Reading the interface of a minibinder for ribosome-binding factor A

The target is ribosome-binding factor A from the Patescibacteria group: MSGHRDQAEEALLMRLAARYIAREANRDSLITPTRATLAPGRTKATVYVSVFPDTAVESALSFLRRRQHDFFEFLKKESRLSPIPGVRFEFDLGEKNRQHLDDISRKL

The starting design is a helical minibinder of 81 residues: MDEEEKEIKKLWEESEKKIEERKKKEKEEDDDEDFDDVDFWLRRMLDAREMFQKLLKKDPNNAEEIMRKFAIFLRFILKIV

Predicted starting complex, target first:
């Protein structure tokens, strides 16, 4: 019962983030939203991304973080969210941590 | 490797099918407010495939990771289309 609205809004945030990224980012890297989380009250959210190649991670995050306000304005124009969340971008550490753990297991 | 290749083929075909279905739907609708840019997403899929194919040739010892990242991208396409 709980979470259906949040899941729908988190999916919408990922879709809109992908559209924004595709419009604004250069084509030297592939930035893929993998997860979004809404904070209680739905005024803040985090969109997690996977970046390929791995060497582009820092430049991709720097790009996105500098554009967080512009992305907020994009959400206002392109969605009917109410409220419009302030979104921050983070690297998906779950993916990275999963890869690290798999590497350790194979060597043991 | 064969399992990862099969997964990517499946994801690619599913993504193409969803894009084609969305494209057909947009063509039949008379609503300018439906801005699904399906040609844009098809182009992104093609660009990503080229990038991943180049990397597979350049670094075949890392093929499993390269394919995993490509699968992440394709699963995302399926989610948003």
């Amino acid at each position: 019962m709980s979470g259906h609205r949040d899941q729908a809004e988190e999916a919408l945030l990922m879709r809109l983030a992908a559209r924004y990224i595709a419009r604004e980012a250069n084509r030297d890297s592939l930035i893929t939203p993998t997860r979004a989380t809404l904070a209680p009250g739905r005024t803040k959210a985090t969109v997690y991304v996977s970046v390929f190649p791995d060497t582009a991670v820092e430049s991709a995050l720097s790009f996105l973080r500098r554009r967080q306000h512009d992305f907020f304005e994009f959400l206002k124009k392109e969605s009917r969210l109410s409220p419009i969340p302030g979104v921050r971008f983070e690297f998906d550490l779950g993916e990275k941590n999963r890869q690290h753990l798999d590497d350790i297991s194979r060597k043991l | 490797m064969d399992e990862e290749e099969k997964e990517i083929k499946k994801l690619w075909e599913e993504s193409e099918k969803k894009i084609e279905e969305r494209k057909k739907k947009e063509k039949e609708e008379d609503d300018d407010e439906d801005f699904d840019d399906v040609d844009f997403w098809l182009r992104r899929m093609l660009d990503a495939r080229e990038m991943f194919q180049k990397l597979l040739k350049k670094d075949p010892n890392n093929a499993e990771e390269i394919m995993r990242k490509f699968a992440i991208f394709l699963r995302f396409i399926l989610k948003i289309v």

On one side of the site, a target helix presents Met14, Arg15, Ala18, Arg19 and Ala22, followed by a loop carrying Arg27. Strands across the middle supply Leu30, Thr32, Pro33 and Phe52, and on the other side lie the acidic Asp54 and Glu95. The binder meets this surface mainly with its second and third helices. Both chains have a Phe52, so watch which is meant. Every structure and outcome here is a computed view of the interface, with no laboratory measurement behind it. Each variant is made from the best design so far, the working design, and compared with it.

If I had to sum up the predicted effect of D36G in a word, it would be neutral. Asp36, in the binder's second helix, forms a salt bridge with target Arg19, while glycine makes no lasting contact. The bridge seems dispensable, perhaps because water competes for exposed charges. The starting design stays.

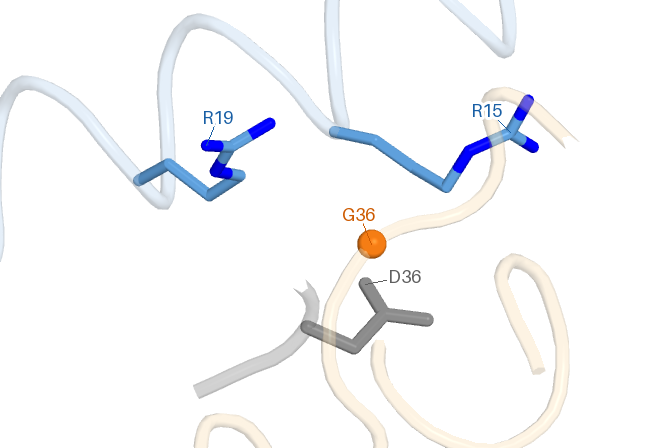
D36G is shown with target Arg15 and Arg19, the old side chain in gray, the new in orange and target residues in blue. Each close-up shows one of several predicted models, with close polar atoms joined by dashes; some don't hold up in repeat predictions, and the text doesn't count them.

With F35H/E65R, the predicted affinity stays about where it was. Binder position 35 has no stable contact as either residue. In the third helix, Glu65 sits near the like-charged target Asp54, and arginine turns that into a salt bridge. The tidier electrostatics bring no net gain, and neither swap is kept.

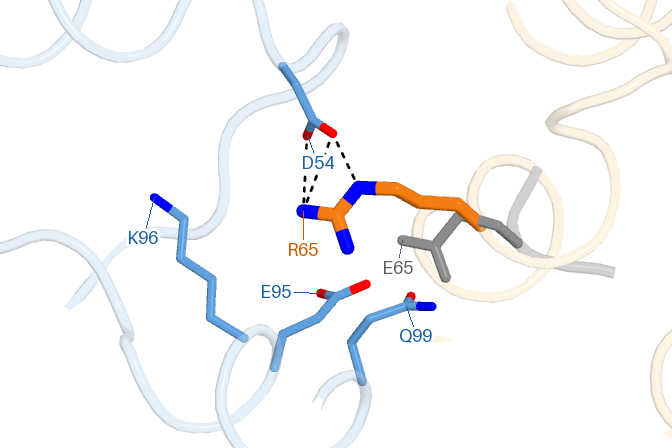
E65R is shown with target Asp54, Glu95, Lys96 and Gln99.

The modelled interaction of the L55Y variant gains strength over the working design. Leu55, in the binder's second helix, rests against target Phe52; tyrosine holds that contact and reaches Pro53 too. Aromatic rings pack well against proline, so the extra coverage probably explains the gain. L55Y is carried forward.

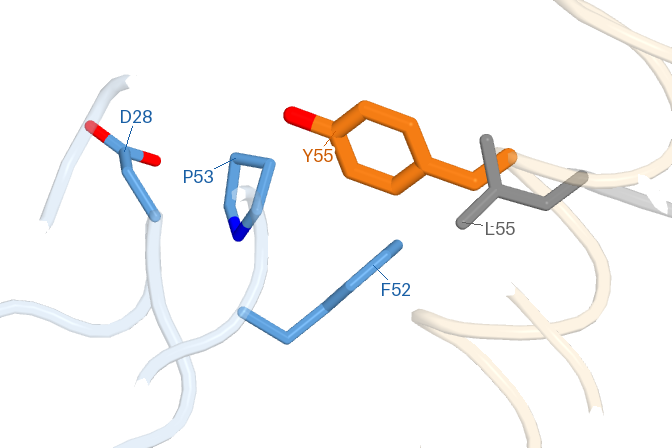
L55Y is shown with target Asp28, Phe52 and Pro53.

With D47E/F52I included, the binder is expected to underperform the working design. Glu47 preserves the salt bridge that Asp47 makes to target Arg27. Binder Phe52 spans target Leu30 and Phe52, but the smaller isoleucine reaches only the latter, although binder Ala48 picks up Leu30. Losing the ring is a plausible cause, without being isolated. Both swaps are dropped.

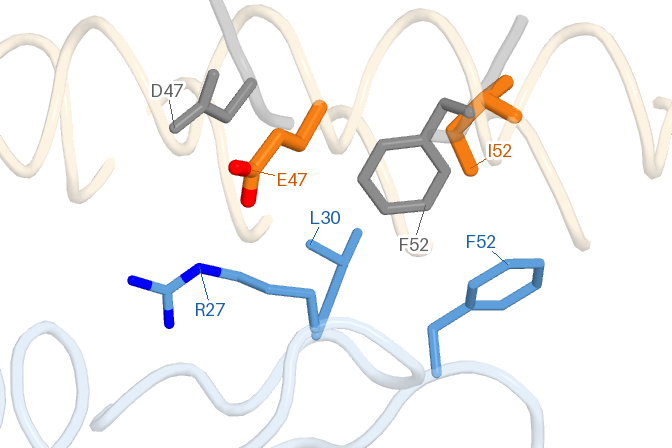
D47E/F52I is shown with target Arg27, Leu30 and Phe52.

I would sum up the prediction for F52W/K69L as far worse. Tryptophan at binder position 52 loses target Leu30 and only grazes target Phe52. Lys69, in the binder's third helix, lies against that same phenylalanine, hydrogen-bonds to the backbone of target Val51, and pairs with Asp54 and Glu95. Leucine retains just the packing. Either swap could be costly, and neither stays.

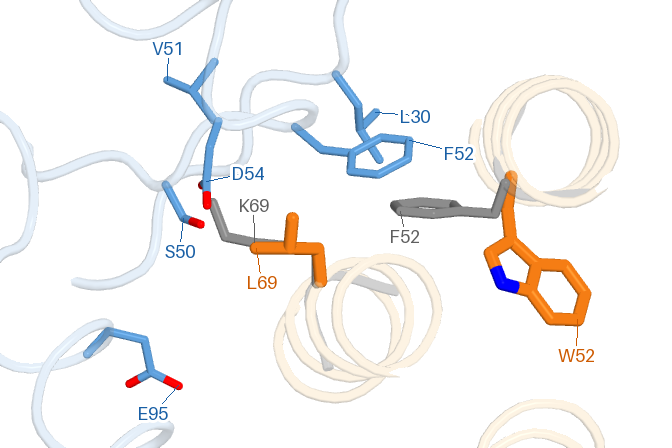
F52W/K69L is shown with target Leu30, Ser50, Val51, Phe52, Asp54 and Glu95.

With F73K/R75L, the predicted affinity falls sharply. In the binder's third helix, Phe73 covers target Leu30, while Arg75 has no regular partner. The variant cannot be placed reliably on the target, so its contacts are unknown. A charge facing a hydrophobic patch could be responsible, but that is only an inference. The pair is discarded.

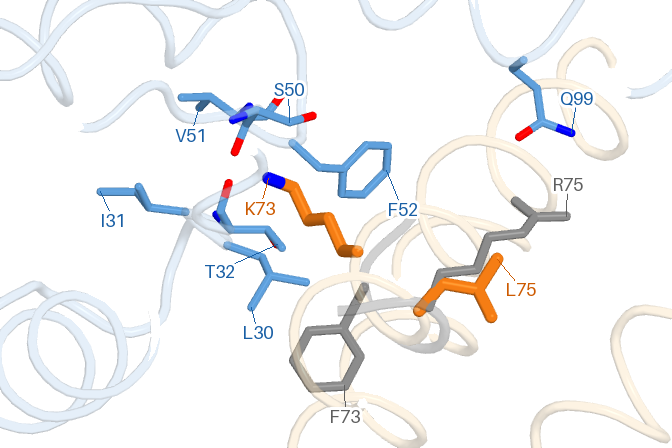
F73K/R75L is laid onto the earlier design's pose, with target Leu30, Ile31, Thr32, Ser50, Val51, Phe52 and Gln99.

The computed interaction of the E65R/I66R variant loses strength against the working design. Binder Arg65 bridges to target Asp54 and Asp103, and Arg66 touches target Phe52 as Ile66 did. However, binder Phe52 loses its hold on target Leu30 and Phe52. Since E65R appeared earlier in a neutral pair, suspicion falls on Arg66 disturbing this nonpolar cluster. Neither is kept.

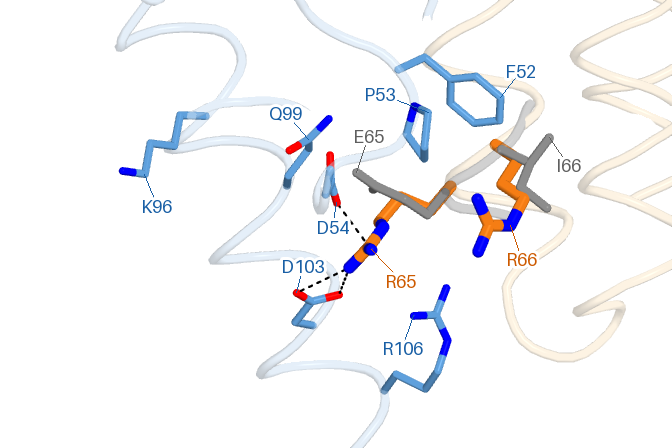
E65R/I66R is shown with target Phe52, Pro53, Asp54, Lys96, Gln99, Asp103 and Arg106.

Carrying R44Y/F76T, the binder is expected to track the working design closely. Tyrosine replaces the second helix's Arg44, which sits near the like-charged target Arg27, and packs against target Ala18 and Ala22. Meanwhile binder Phe76, which covers target Met14, Ala18, Thr32 and Pro33, shrinks to a threonine touching only Thr32. A gain and a loss may cancel. The working design is unchanged.

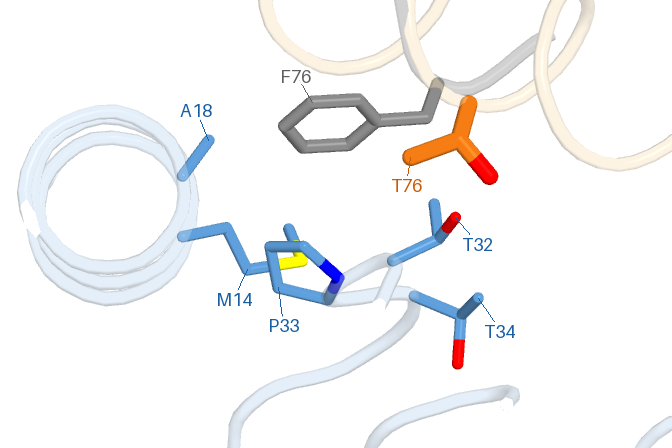
F76T is shown with target Met14, Ala18, Thr32, Pro33 and Thr34.

In a word, the prediction for R44Q/D47S is better. Binder Gln44 just brushes target Ala22 and removes the positive charge near Arg27. Binder Ser47 gives up the salt bridge to that arginine, and binder Asp37 loses its bridge to target Arg19. Relief of repulsion may outweigh these losses, as it may have helped offset F76T before, though neither swap is tested alone. Both join the working design.

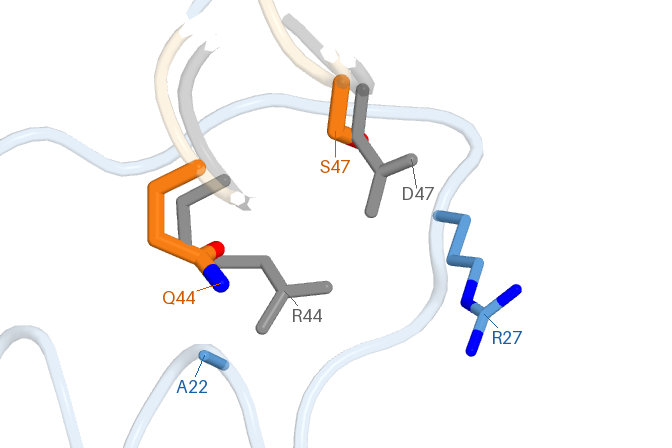
R44Q/D47S is shown with target Ala22 and Arg27.

With F73H/F76V, the modelled affinity drops steeply. Binder His73 retains Phe73's contact with target Leu30 and adds a hydrogen bond to Thr32. Binder Val76 touches target Thr32 and Thr34 but leaves Met14, Ala18 and Pro33. The new bond apparently cannot make up for replacing these broad hydrophobic rings, and both phenylalanines stay.

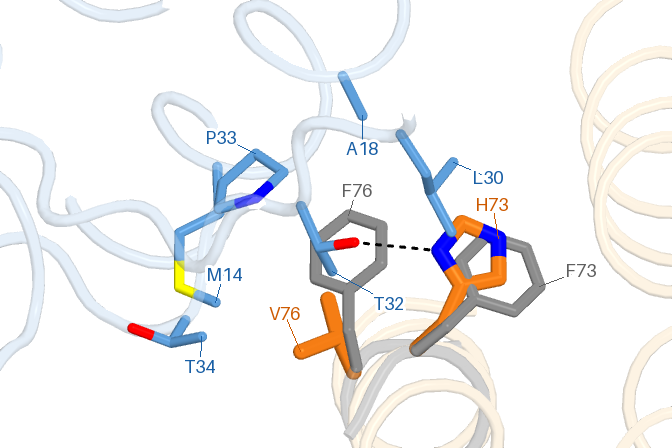
F73H/F76V is shown with target Met14, Ala18, Leu30, Thr32, Pro33 and Thr34.

The predicted interaction of the M51L/I80V variant is stronger than that of the working design. In the binder's second helix, Leu51 keeps methionine's contacts with target Ser29 and Leu30 and adds target Phe52. Near the end of the third helix, Val80 leans on target Arg15 as isoleucine did. Fuller packing by the less flexible leucine is a reasonable guess, but the credit belongs to the pair. Both are carried forward.

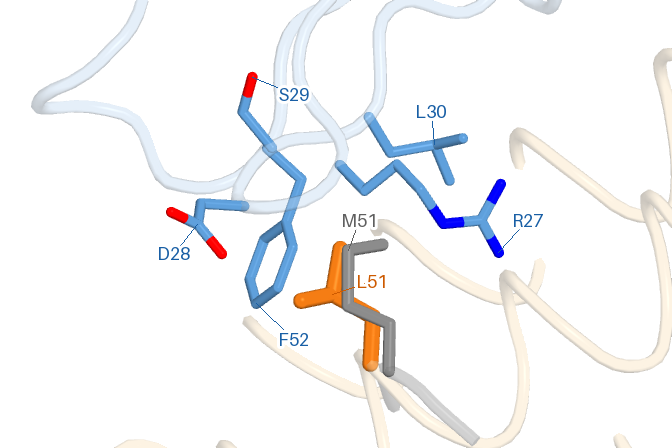
M51L is shown with target Arg27, Asp28, Ser29, Leu30 and Phe52.

With F73H/F76V placed in this updated background, the binder is expected to fall far short of the working design. Binder His73 again touches target Leu30 and hydrogen-bonds to Thr32. Val76 holds target Pro33 this time, yet still misses Met14 and Ala18, and binder Leu51 slips off target Phe52. The same loss of nonpolar surface may be at work, and the swaps are set aside.

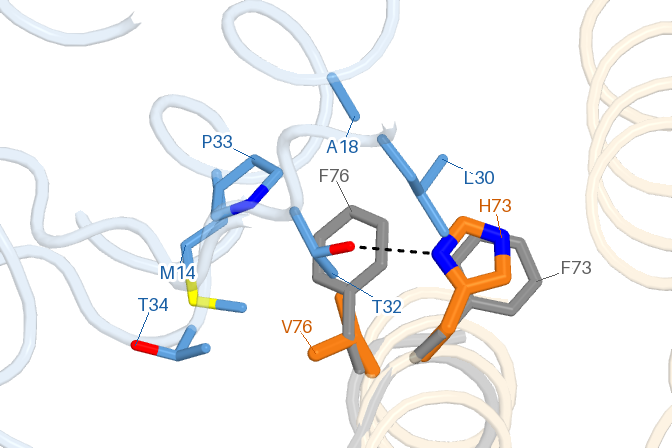
F73H/F76V is shown in the updated design with target Met14, Ala18, Leu30, Thr32, Pro33 and Thr34.

My summary of the prediction for F40Q/K69F is much worse. Binder Phe40 lies across target Arg19 and Ala22, whereas glutamine keeps only Arg19. Binder Phe69 still meets target Phe52, but cannot supply lysine's backbone hydrogen bond or salt bridges, and neighbouring Arg68 loses its bridge to target Glu95. As with K69L, leaving the acidic patch without its lysine looks costly, although a second swap again clouds the cause. Neither is retained.

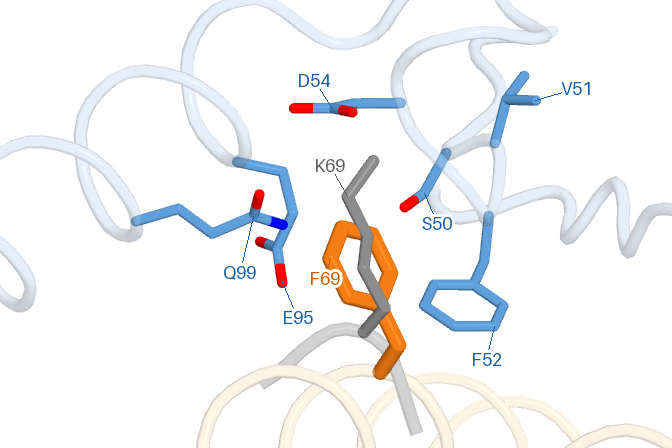
K69F is shown with target Ser50, Val51, Phe52, Asp54, Glu95 and Gln99.

With W41F, the computed affinity is roughly unchanged. Trp41, in the binder's second helix, packs against target Arg15 and Ala18. The smaller ring keeps only Arg15, but binder Phe40 picks up Ala18, which may compensate. Tryptophan remains in the working design.

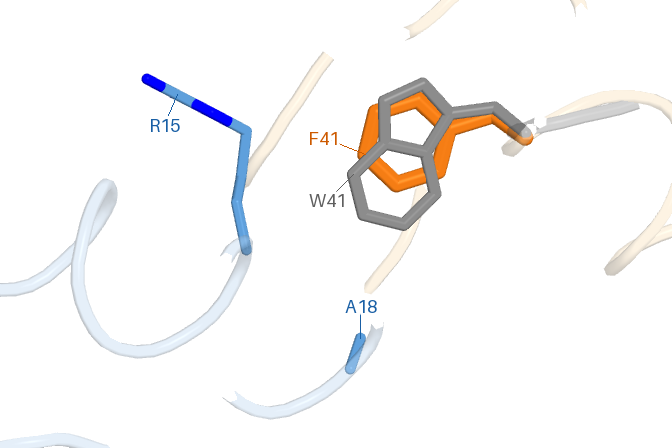
W41F is shown with target Arg15 and Ala18.

The modelled interaction of the K9E/E26A variant gains strength over the working design. Both positions lie in the binder's first helix, with no persistent target contact before or after, and binder Lys79 even loses touch with target Met14. The contacts do not explain this result; helix stability or overall charge might contribute. Both swaps are kept.

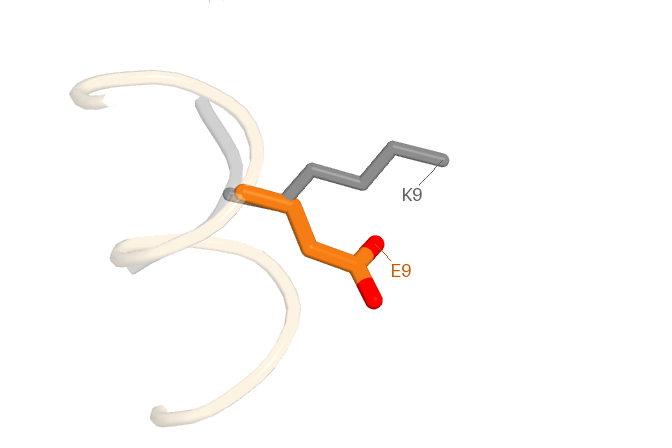
K9E is shown, with no target residue close enough to be drawn.

With I72L/F73H included, the binder is predicted to underperform the working design by a wide margin. Binder Leu72 keeps isoleucine's contact with target Glu95 and adds Thr34. His73 retains the contact with target Leu30 and also packs against and hydrogen-bonds to Thr32. Contacts grow, so they alone cannot explain the loss. The recurring histidine suggests that polarity here is poorly tolerated, though it is never tested alone. Both swaps are dropped.

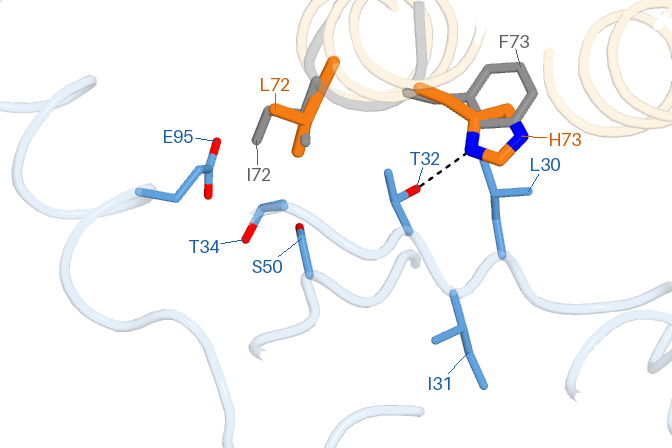
I72L/F73H is shown with target Leu30, Ile31, Thr32, Thr34, Ser50 and Glu95.

The best design overall carries K9E/E26A/R44Q/D47S/M51L/L55Y/I80V. It is predicted to bind far better than the start, and its interface is modelled with confidence.

Its sequence is: MDEEEKEIEKLWEESEKKIEERKKKAKEEDDDEDFDDVDFWLRQMLSARELFQKYLKKDPNNAEEIMRKFAIFLRFILKVV

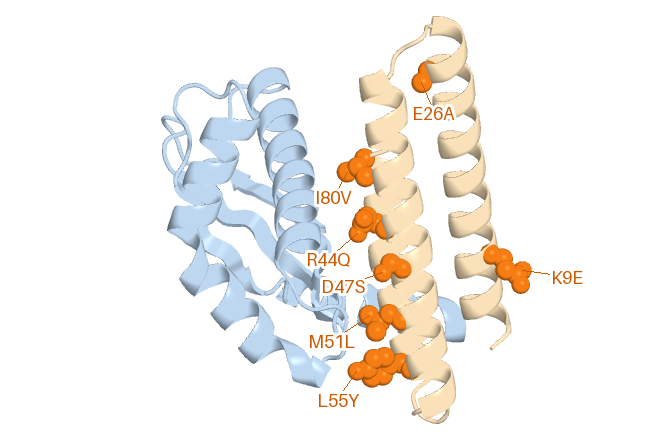
The final complex has the target in pale blue and the binder in pale orange, with side chains that differ from the start as orange spheres.

The predictions favor a hydrophobic centre over target Leu30 and Phe52, built from binder Leu51, Phe52, Ile66 and Phe73, with Tyr55 extending it to target Pro53. That tyrosine is the only swap shown to help on its own. Variants that replace binder Phe52, put a charge at 66 or make 73 polar all fare worse, though always with another swap present.

Along the target's helix, the predictions favor keeping aromatic cover from binder Phe40, Trp41 and Phe76, with Val80 against target Arg15. Phenylalanine also serves at 41, and a small residue at 76 is tolerated only in the variant that also has Tyr44. At the acidic edge they favor binder Lys69, whose stem packs on target Phe52 while its charged tip reaches Asp54, Glu95 and the Val51 backbone, so hydrophobic replacements are best avoided. Near target Arg27, the uncharged pair Gln44 and Ser47 is preferred. Salt bridges from binder positions 36, 47 and 65 appear optional, and the predictions give no reason to trade nonpolar packing for an extra polar contact.